# A helical minibinder against an acyl carrier protein

The starting design was a 94-residue minibinder that laid its first two helices against an acyl carrier protein from Betaproteobacteria. Every structure and every effect on binding described here was computed, not measured.

Target sequence: MTTKIQSPASTSNTSIIAAPIVSKPNSVEQVSERIKFLLTKYLQEERHDFTEPIEDDMSFDYIGLDSLARVNLLVGLEKECGVSLDPTAAYDFVTVRALSEFVWSVVSGTPMDIKKVLEI

Starting design: SRRRRIRDIMARDAEPLLRDYRRHLLDGDRAAAREALENFALLFTVFAALFLGAAGDEAETERLIDEGRRLIDADPVDEEAVDRFVERMREELQ

Folding the sequences together gives this model.
Amino acid sequence: MTTKIQSPASTSNTSIIAAPIVSKPNSVEQVSERIKFLLTKYLQEERHDFTEPIEDDMSFDYIGLDSLARVNLLVGLEKECGVSLDPTAAYDFVTVRALSEFVWSVVSGTPMDIKKVLEI
Amino acid sequence: SRRRRIRDIMARDAEPLLRDYRRHLLDGDRAAAREALENFALLFTVFAALFLGAAGDEAETERLIDEGRRLIDADPVDEEAVDRFVERMREELQ
């Protein structure tokens, strides 16, 4: 018989507020992965009809995000990335890629190339 | 304008949350009503900060939402007070 000690089962509701927060992303790709994680979680919790894997080129309109979803996304990104974000950013940067570039510019303190991000 | 378009979109999207709050509360599903209210509160807090100026400060916004929270705990549910709360929030979104 093999003894198993370790299942790291977290069972306490009292620690929800103290849940691990934030590690600063190290790249735009990590920001993109966090956006996709937050969107996937939100869509599942809301029983949303969108079932495709989320891709960088997808627009939030194509995914079908309403205003609540966009606010939740930005609040979640503030928490996950440890930054303050304009709550309307998901209306200005309307694809996963564009929002990733914007959030990365805030996290890293580097200017965003507007033409590159919006492909103009 | 972009600002007005965002305002109209946010107001449109907030309405179903109020409708769901009222529906669930009157149906006796207080957990679902609370979920709808807290989702509305998240969206409304952002809306108020963006579009309501001094009337949209955090303390006033929280005071308005707290009325909706108190109504969830009433036994029995006070339908008239719920309808007044919902109408008041609709007016703020105008």
């Amino acid at each position: 018989m093999t003894t198993k000690i370790q299942s790291p089962a977290s069972t306490s509701n009292t620690s929800i507020i103290a849940a691990p927060i934030v590690s600063k992303p190290n790249s735009v790709e990590q920001v993109s992965e966090r956006i996709k994680f937050l969107l996937t979680k939100y869509l599942q919790e809301e029983r949303h009809d969108f079932t495709e894997p989320i891709e960088d080129d997808m627009s939030f309109d194509y995914i079908g995000l309403d205003s609540l979803a966009r606010v939740n996304l930005l609040v979640g990104l503030e928490k996950e990335c440890g930054v303050s974000l304009d709550p309307t950013a998901a209306y200005d940067f309307v694809t996963v890629r564009a929002l990733s570039e914007f959030v990365w510019s805030v996290v890293s303190g580097t200017p965003m190339d507007i033409k590159k991000v919006l492909e103009i | 304008s972009r600002r007005r378009r965002i305002r109209d979109i946010m107001a449109r999207d907030a309405e179903p949350l109020l409708r769901d709050y009222r529906r669930h509360l009157l149906d006796g599903d207080r957990a679902a009503a609370r979920e709808a209210l807290e989702n509305f509160a998240l969206l409304f807090t952002v809306f108020a900060a963006l579009f309501l100026g001094a009337a949209g400060d955090e303390a006033e916004t929280e005071r308005l939402i707290d009325e909706g929270r108190r109504l969830i705990d009433a036994d029995p549910v006070d339908e008239e007070a719920v309808d007044r709360f919902v109408e008041r929030m609709r007016e703020e979104l105008q």

Along binder helix 1, Arg2 formed a salt bridge with target Asp92, Ile6 rested on target Tyr91, and Asp13 hydrogen-bonded to target Ser67. Helix 2 supplied packing, with Asn39, Leu42, Leu43, Val46 and Leu50 covering the target's Ser67, Leu68, Val71, Pro87 and Thr88. Each variant was built from, and compared with, the best design so far, called the baseline.

## Around target Ser67 and Asp92

Asp13Phe and Leu43Asn replaced binder residues that both lay against target Ser67, the aspartate also hydrogen-bonding to its backbone and side chain. Predicted binding deteriorated sharply, and the binder could not be placed reliably. Losing polar bonds at one position and nonpolar packing at the other could both have contributed.

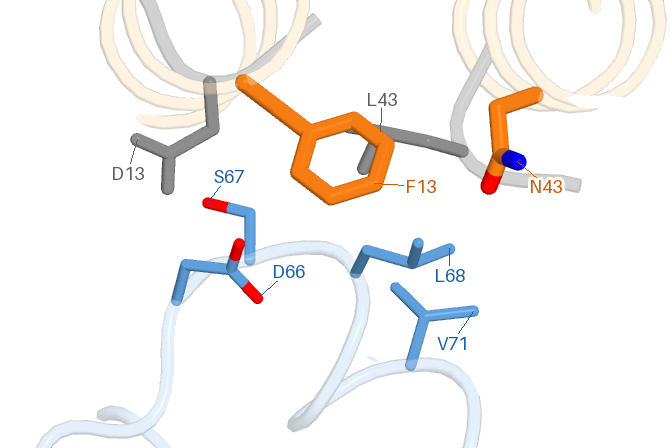
Asp13Phe and Leu43Asn are overlaid on the baseline pose near target Asp66, Ser67, Leu68 and Val71, with old side chains gray, new ones orange and target residues blue. Each close-up shows one of several predicted models, with close polar atoms joined by dashes; the text goes by what most predictions agree on, which may be fewer bonds.

Asp13Glu lengthened the acid that bonded to target Ser67 by one carbon. It seemed unfavorable to predicted binding. The glutamate kept those hydrogen bonds and touched target Asp66, but binder Arg2 lost its salt bridge. The extra reach may have disturbed how helix 1 sat.

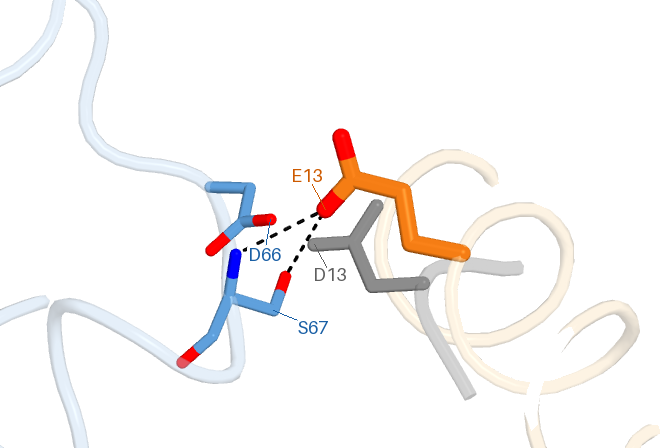
Asp13Glu is shown beside target Asp66 and Ser67.

Arg2Leu removed the charge paired with target Asp92, while Leu17Gln changed a residue with no consistent target contact. This variant behaved as a severely compromised binder in the prediction, with no dependable pose. The missing salt bridge was a plausible cause, although the two mutations were not separated.

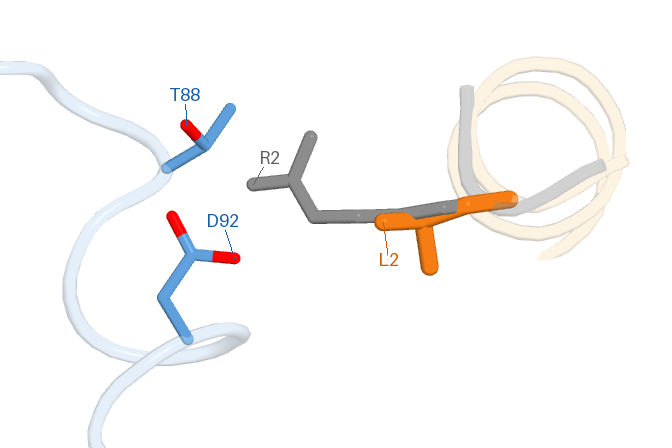
Arg2Leu is overlaid on the baseline pose near target Thr88 and Asp92.

Ile9Val trimmed a side chain that only grazed target Ser67 and Tyr91. The modelled interaction was essentially unaffected, and the mutation was not kept. Valine grazed the same residues, suggesting that the missing methyl group had contributed little.

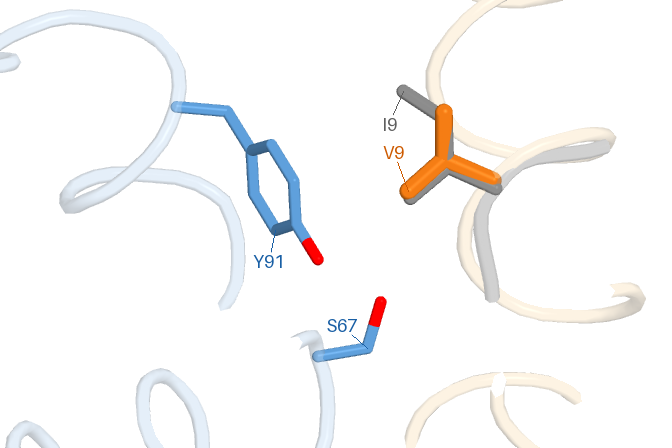
Ile9Val is shown with target Ser67 and Tyr91.

## Helix 2 and its surroundings

Leu42Arg and Leu43Phe changed neighboring leucines, the former lying against target Leu68 and Val71, the latter against target Ser67. The computed verdict was severe impairment, and no reliable pose emerged. A charge facing nonpolar side chains, a bulky ring in limited space, or both could have been responsible.

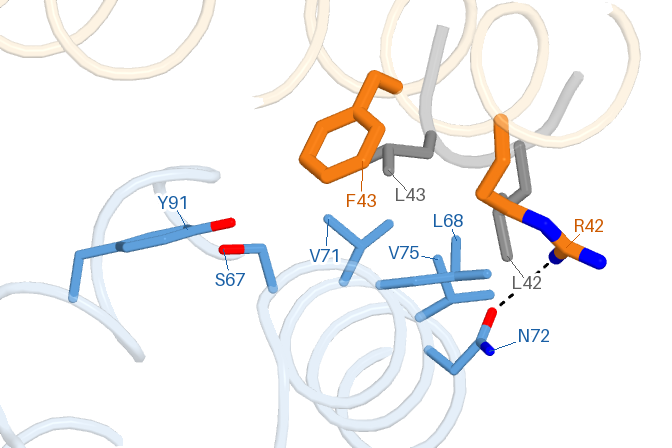
Leu42Arg and Leu43Phe are shown with target Ser67, Leu68, Val71, Asn72, Val75 and Tyr91.

Leu43Arg put a long, charged side chain where leucine had met target Ser67. Carrying it, the binder formed a weaker predicted interaction than the baseline. The arginine made a salt bridge with target Asp66 and touched target Leu68, and the pose shifted. Binder Arg2 and Ile6 gained contacts with target Thr88, while binder Asp13, Asn39 and Leu42 lost packing. The new salt bridge apparently did not repay that rearrangement.

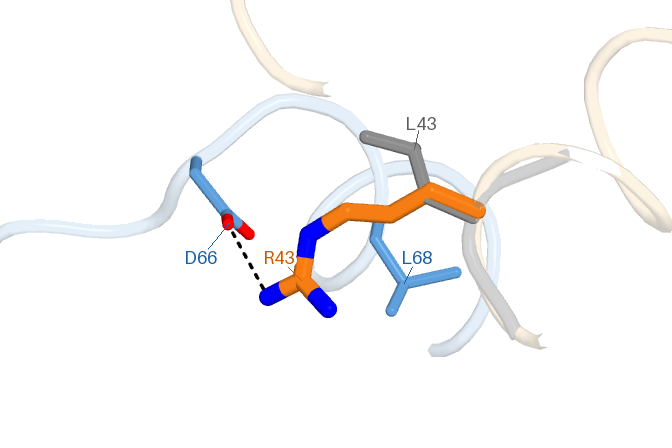
Leu43Arg is shown near target Asp66 and Leu68, with the old binder overlaid on the new pose.

Asp13Tyr replaced the acid bonded to target Ser67, and Glu35Thr changed a residue without a regular target partner. Predicted binding remained comparable, and neither mutation was kept. The pose was different, however, with the tyrosine lying against target Asp86, Asp92, Phe93 and Phe102 and hydrogen-bonding to that Asp92. The tie therefore did not show that tyrosine could do the aspartate's job.

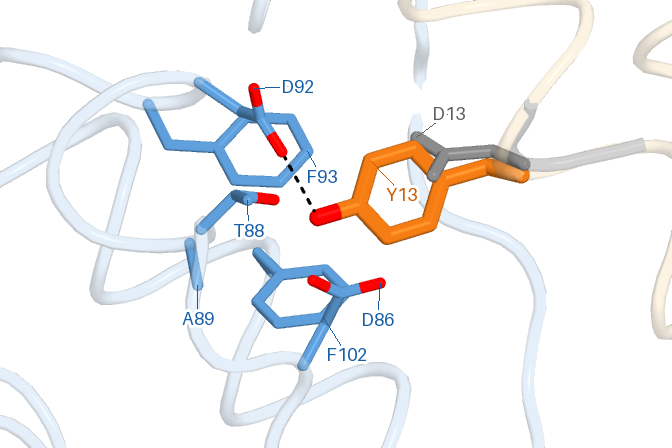
Asp13Tyr is shown near target Asp86, Asp92, Phe93 and Phe102, with the old binder overlaid on the new pose.

Thr45Ser in binder helix 2 and Glu91Arg in binder helix 4 changed residues that had no lasting contact with the target. The pair seemed favorable to predicted binding, and both entered the baseline. Neither new residue engaged the target consistently, so the contacts did not explain the gain, and neither mutation could be credited alone.

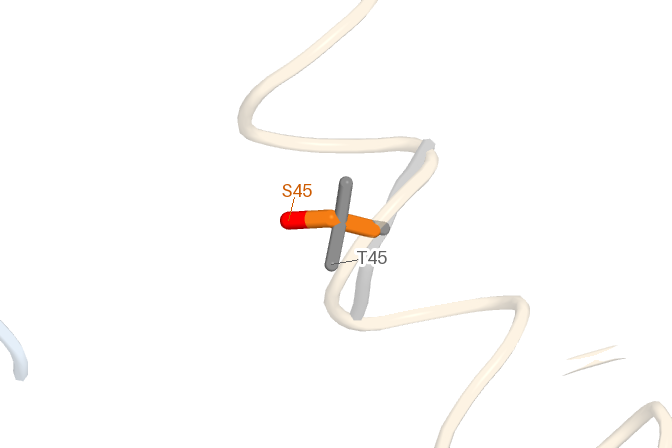
Thr45Ser is shown with no target residue close enough to draw.

## Facing target Ser67, Val71 and Tyr91

Asp13Glu was then tried on this baseline, again lengthening the acid bonded to target Ser67. The variant was predicted to be a poorer binder. Glutamate kept the hydrogen bonds and lay against target Asp66 and Ser67. Binder Arg2 did not lose its salt bridge this time, so crowding against the like-charged target Asp66 was a likelier explanation for both glutamate results.

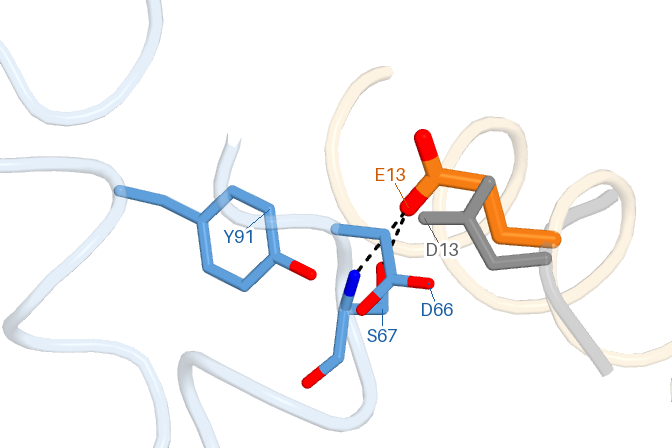
Asp13Glu is shown with target Asp66, Ser67 and Tyr91.

Ile9Phe enlarged the residue that brushed target Ser67 and Tyr91, and Val46Ile enlarged one seated on target Val71 and Pro87. Interaction with the target was disfavored in the prediction. The phenylalanine met target Tyr91 and made a backbone hydrogen bond to target Ser67, while the isoleucine kept valine's partners. Extra bulk at either site may have fitted poorly, but the contacts showed no clear cause.

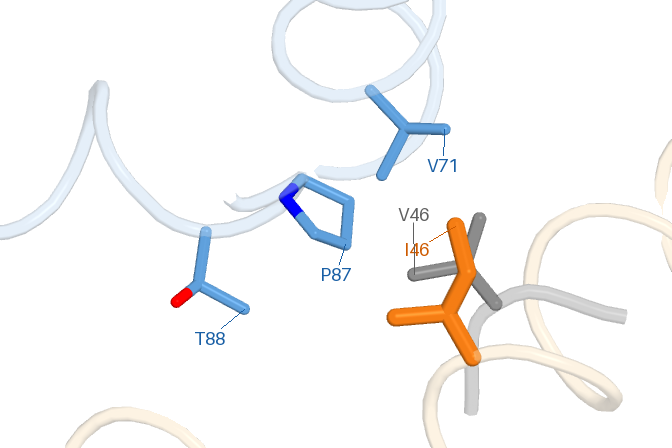
Val46Ile is shown with target Val71, Pro87 and Thr88.

## The tip of helix 1 and the middle of helix 2

Arg2Met exchanged the salt-bridge partner of target Asp92 for a long, neutral side chain. The computed verdict was impairment. Methionine found no stable target contact, suggesting that length without charge was insufficient.

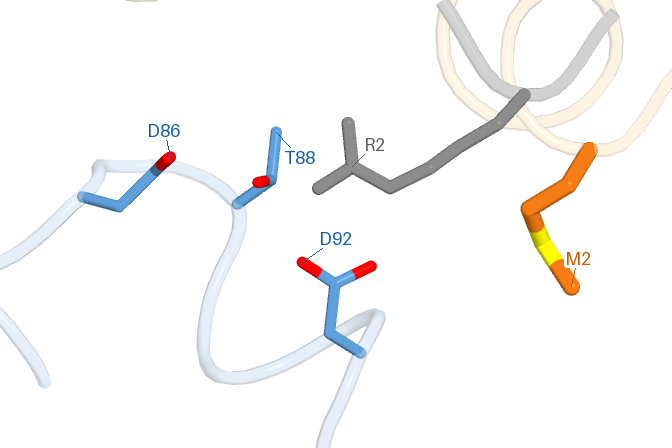
Arg2Met is shown near target Asp86, Thr88 and Asp92.

Arg2Tyr replaced the same salt-bridging arginine with a hydroxyl-bearing ring. The modelled interaction was weaker than the baseline's. Tyrosine leaned on target Tyr91 and hydrogen-bonded to the backbone of target Tyr91 and Asp92, as well as to the latter's side chain. These neutral contacts apparently could not replace the charge pair.

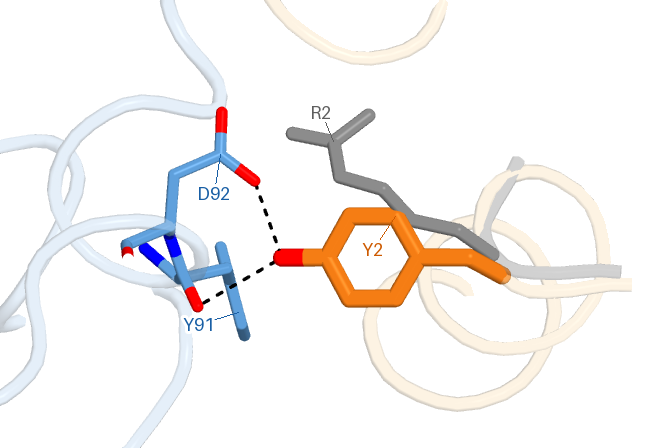
Arg2Tyr is shown with target Tyr91 and Asp92, with the old binder overlaid on the new pose.

Leu43Ile swapped the leucine against target Ser67 for its isomer. Predicted binding deteriorated greatly. Isoleucine touched target Ser67 and Leu68, but binder Leu17 lost the contact it made with target Leu68 in this baseline. Isoleucine branches closer to the backbone, which may have upset nearby packing. Shape seemed to matter here as well as hydrophobicity.

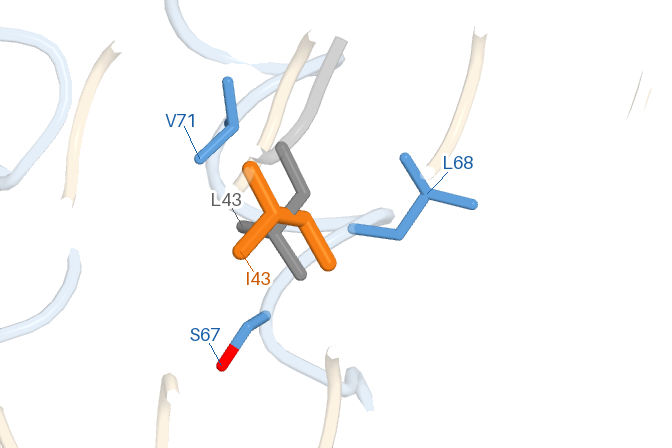
Leu43Ile is shown with target Ser67, Leu68 and Val71.

Arg2Ala cut the side chain paired with target Asp92 down to a methyl group. This appeared unfavorable to computed binding. Alanine had no persistent target contact, supporting the inference from methionine and tyrosine that the positive charge mattered.

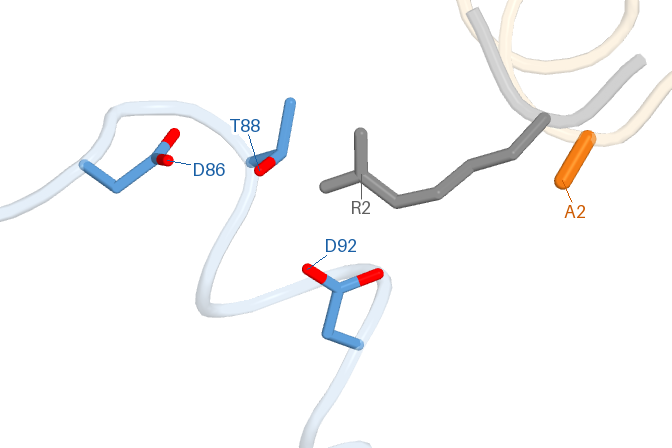
Arg2Ala is shown near target Asp86, Thr88 and Asp92.

## Binder positions flanking target Ser67

Ile9Asp placed a short acid where isoleucine had skimmed target Ser67 and Tyr91. The variant behaved as an improved binder in the prediction and became the baseline. Aspartate lay against target Tyr91, hydrogen-bonded to it, and made a backbone hydrogen bond to target Ser67. Binder Arg5 gained a salt bridge with target Asp61 and packing against target Tyr91. These gains probably outweighed that arginine's approach to the like-charged target Arg70 and the loss of binder Asp13's packing against target Ser67.

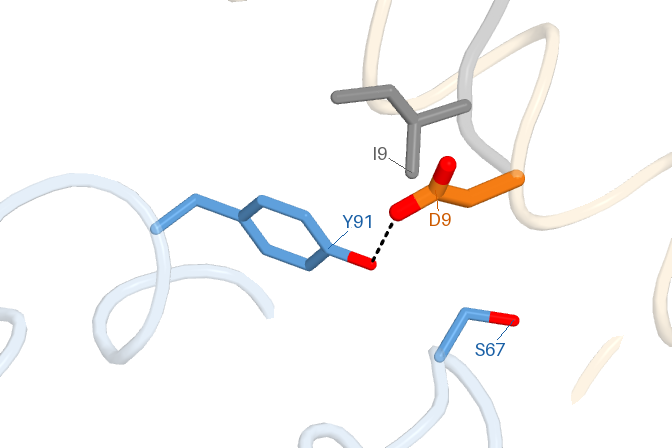
Ile9Asp is shown with target Ser67 and Tyr91.

Leu43Glu introduced an acid in place of the leucine that now covered target Ser67 and Leu68. The predicted interaction was strongly disfavored, leaving no trustworthy pose. Burying a carboxylate beside a nonpolar residue, and near target Asp66, was probably costly.

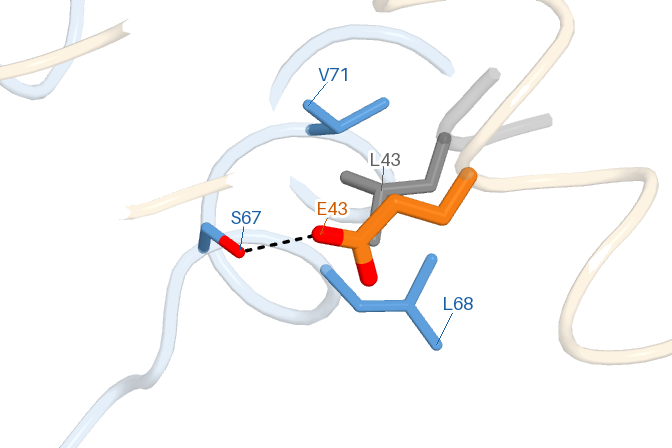
Leu43Glu is shown with target Ser67, Leu68 and Val71.

## The whole interface

The best design carried Ile9Asp, Thr45Ser and Glu91Arg. It was predicted to bind far better than the starting design, through a confidently modelled interface.

Final design: SRRRRIRDDMARDAEPLLRDYRRHLLDGDRAAAREALENFALLFSVFAALFLGAAGDEAETERLIDEGRRLIDADPVDEEAVDRFVERMRRELQ

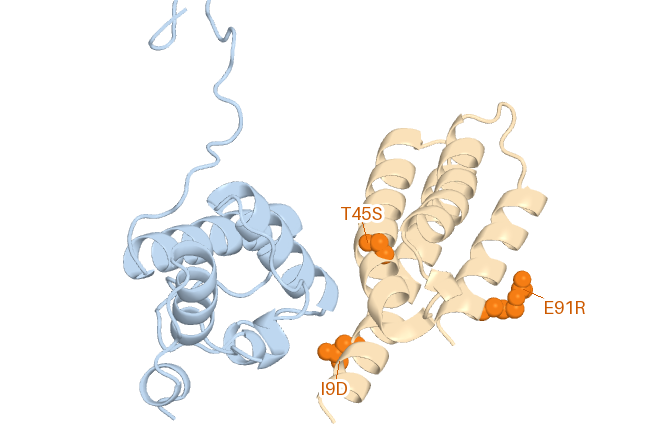
The final complex is shown with the target pale blue, the binder pale orange and the side chains changed by Ile9Asp, Thr45Ser and Glu91Arg as orange spheres.

On binder helix 1, the predictions favored well-placed polar groups: Arg2 for target Asp92, Arg5 for target Asp61, and short acids at positions 9 and 13 for hydrogen bonds to target Tyr91 and Ser67. Binder Ile6 and Leu17 added nonpolar contact. On helix 2, they favored mostly aliphatic packing, with Asn39, Leu42, Leu43 and Val46 covering the target's Ser67, Leu68, Val71 and Pro87. Binder Ser45 and Arg91 were favored as a pair, for no evident reason.

The predictions argued against removing the charge at binder position 2, lengthening Asp13 to glutamate, enlarging positions 9 and 46 together, or replacing Leu43, where even isoleucine fared badly. New contacts alone did not guarantee better predicted binding, so each had to be weighed against what changed elsewhere in the interface.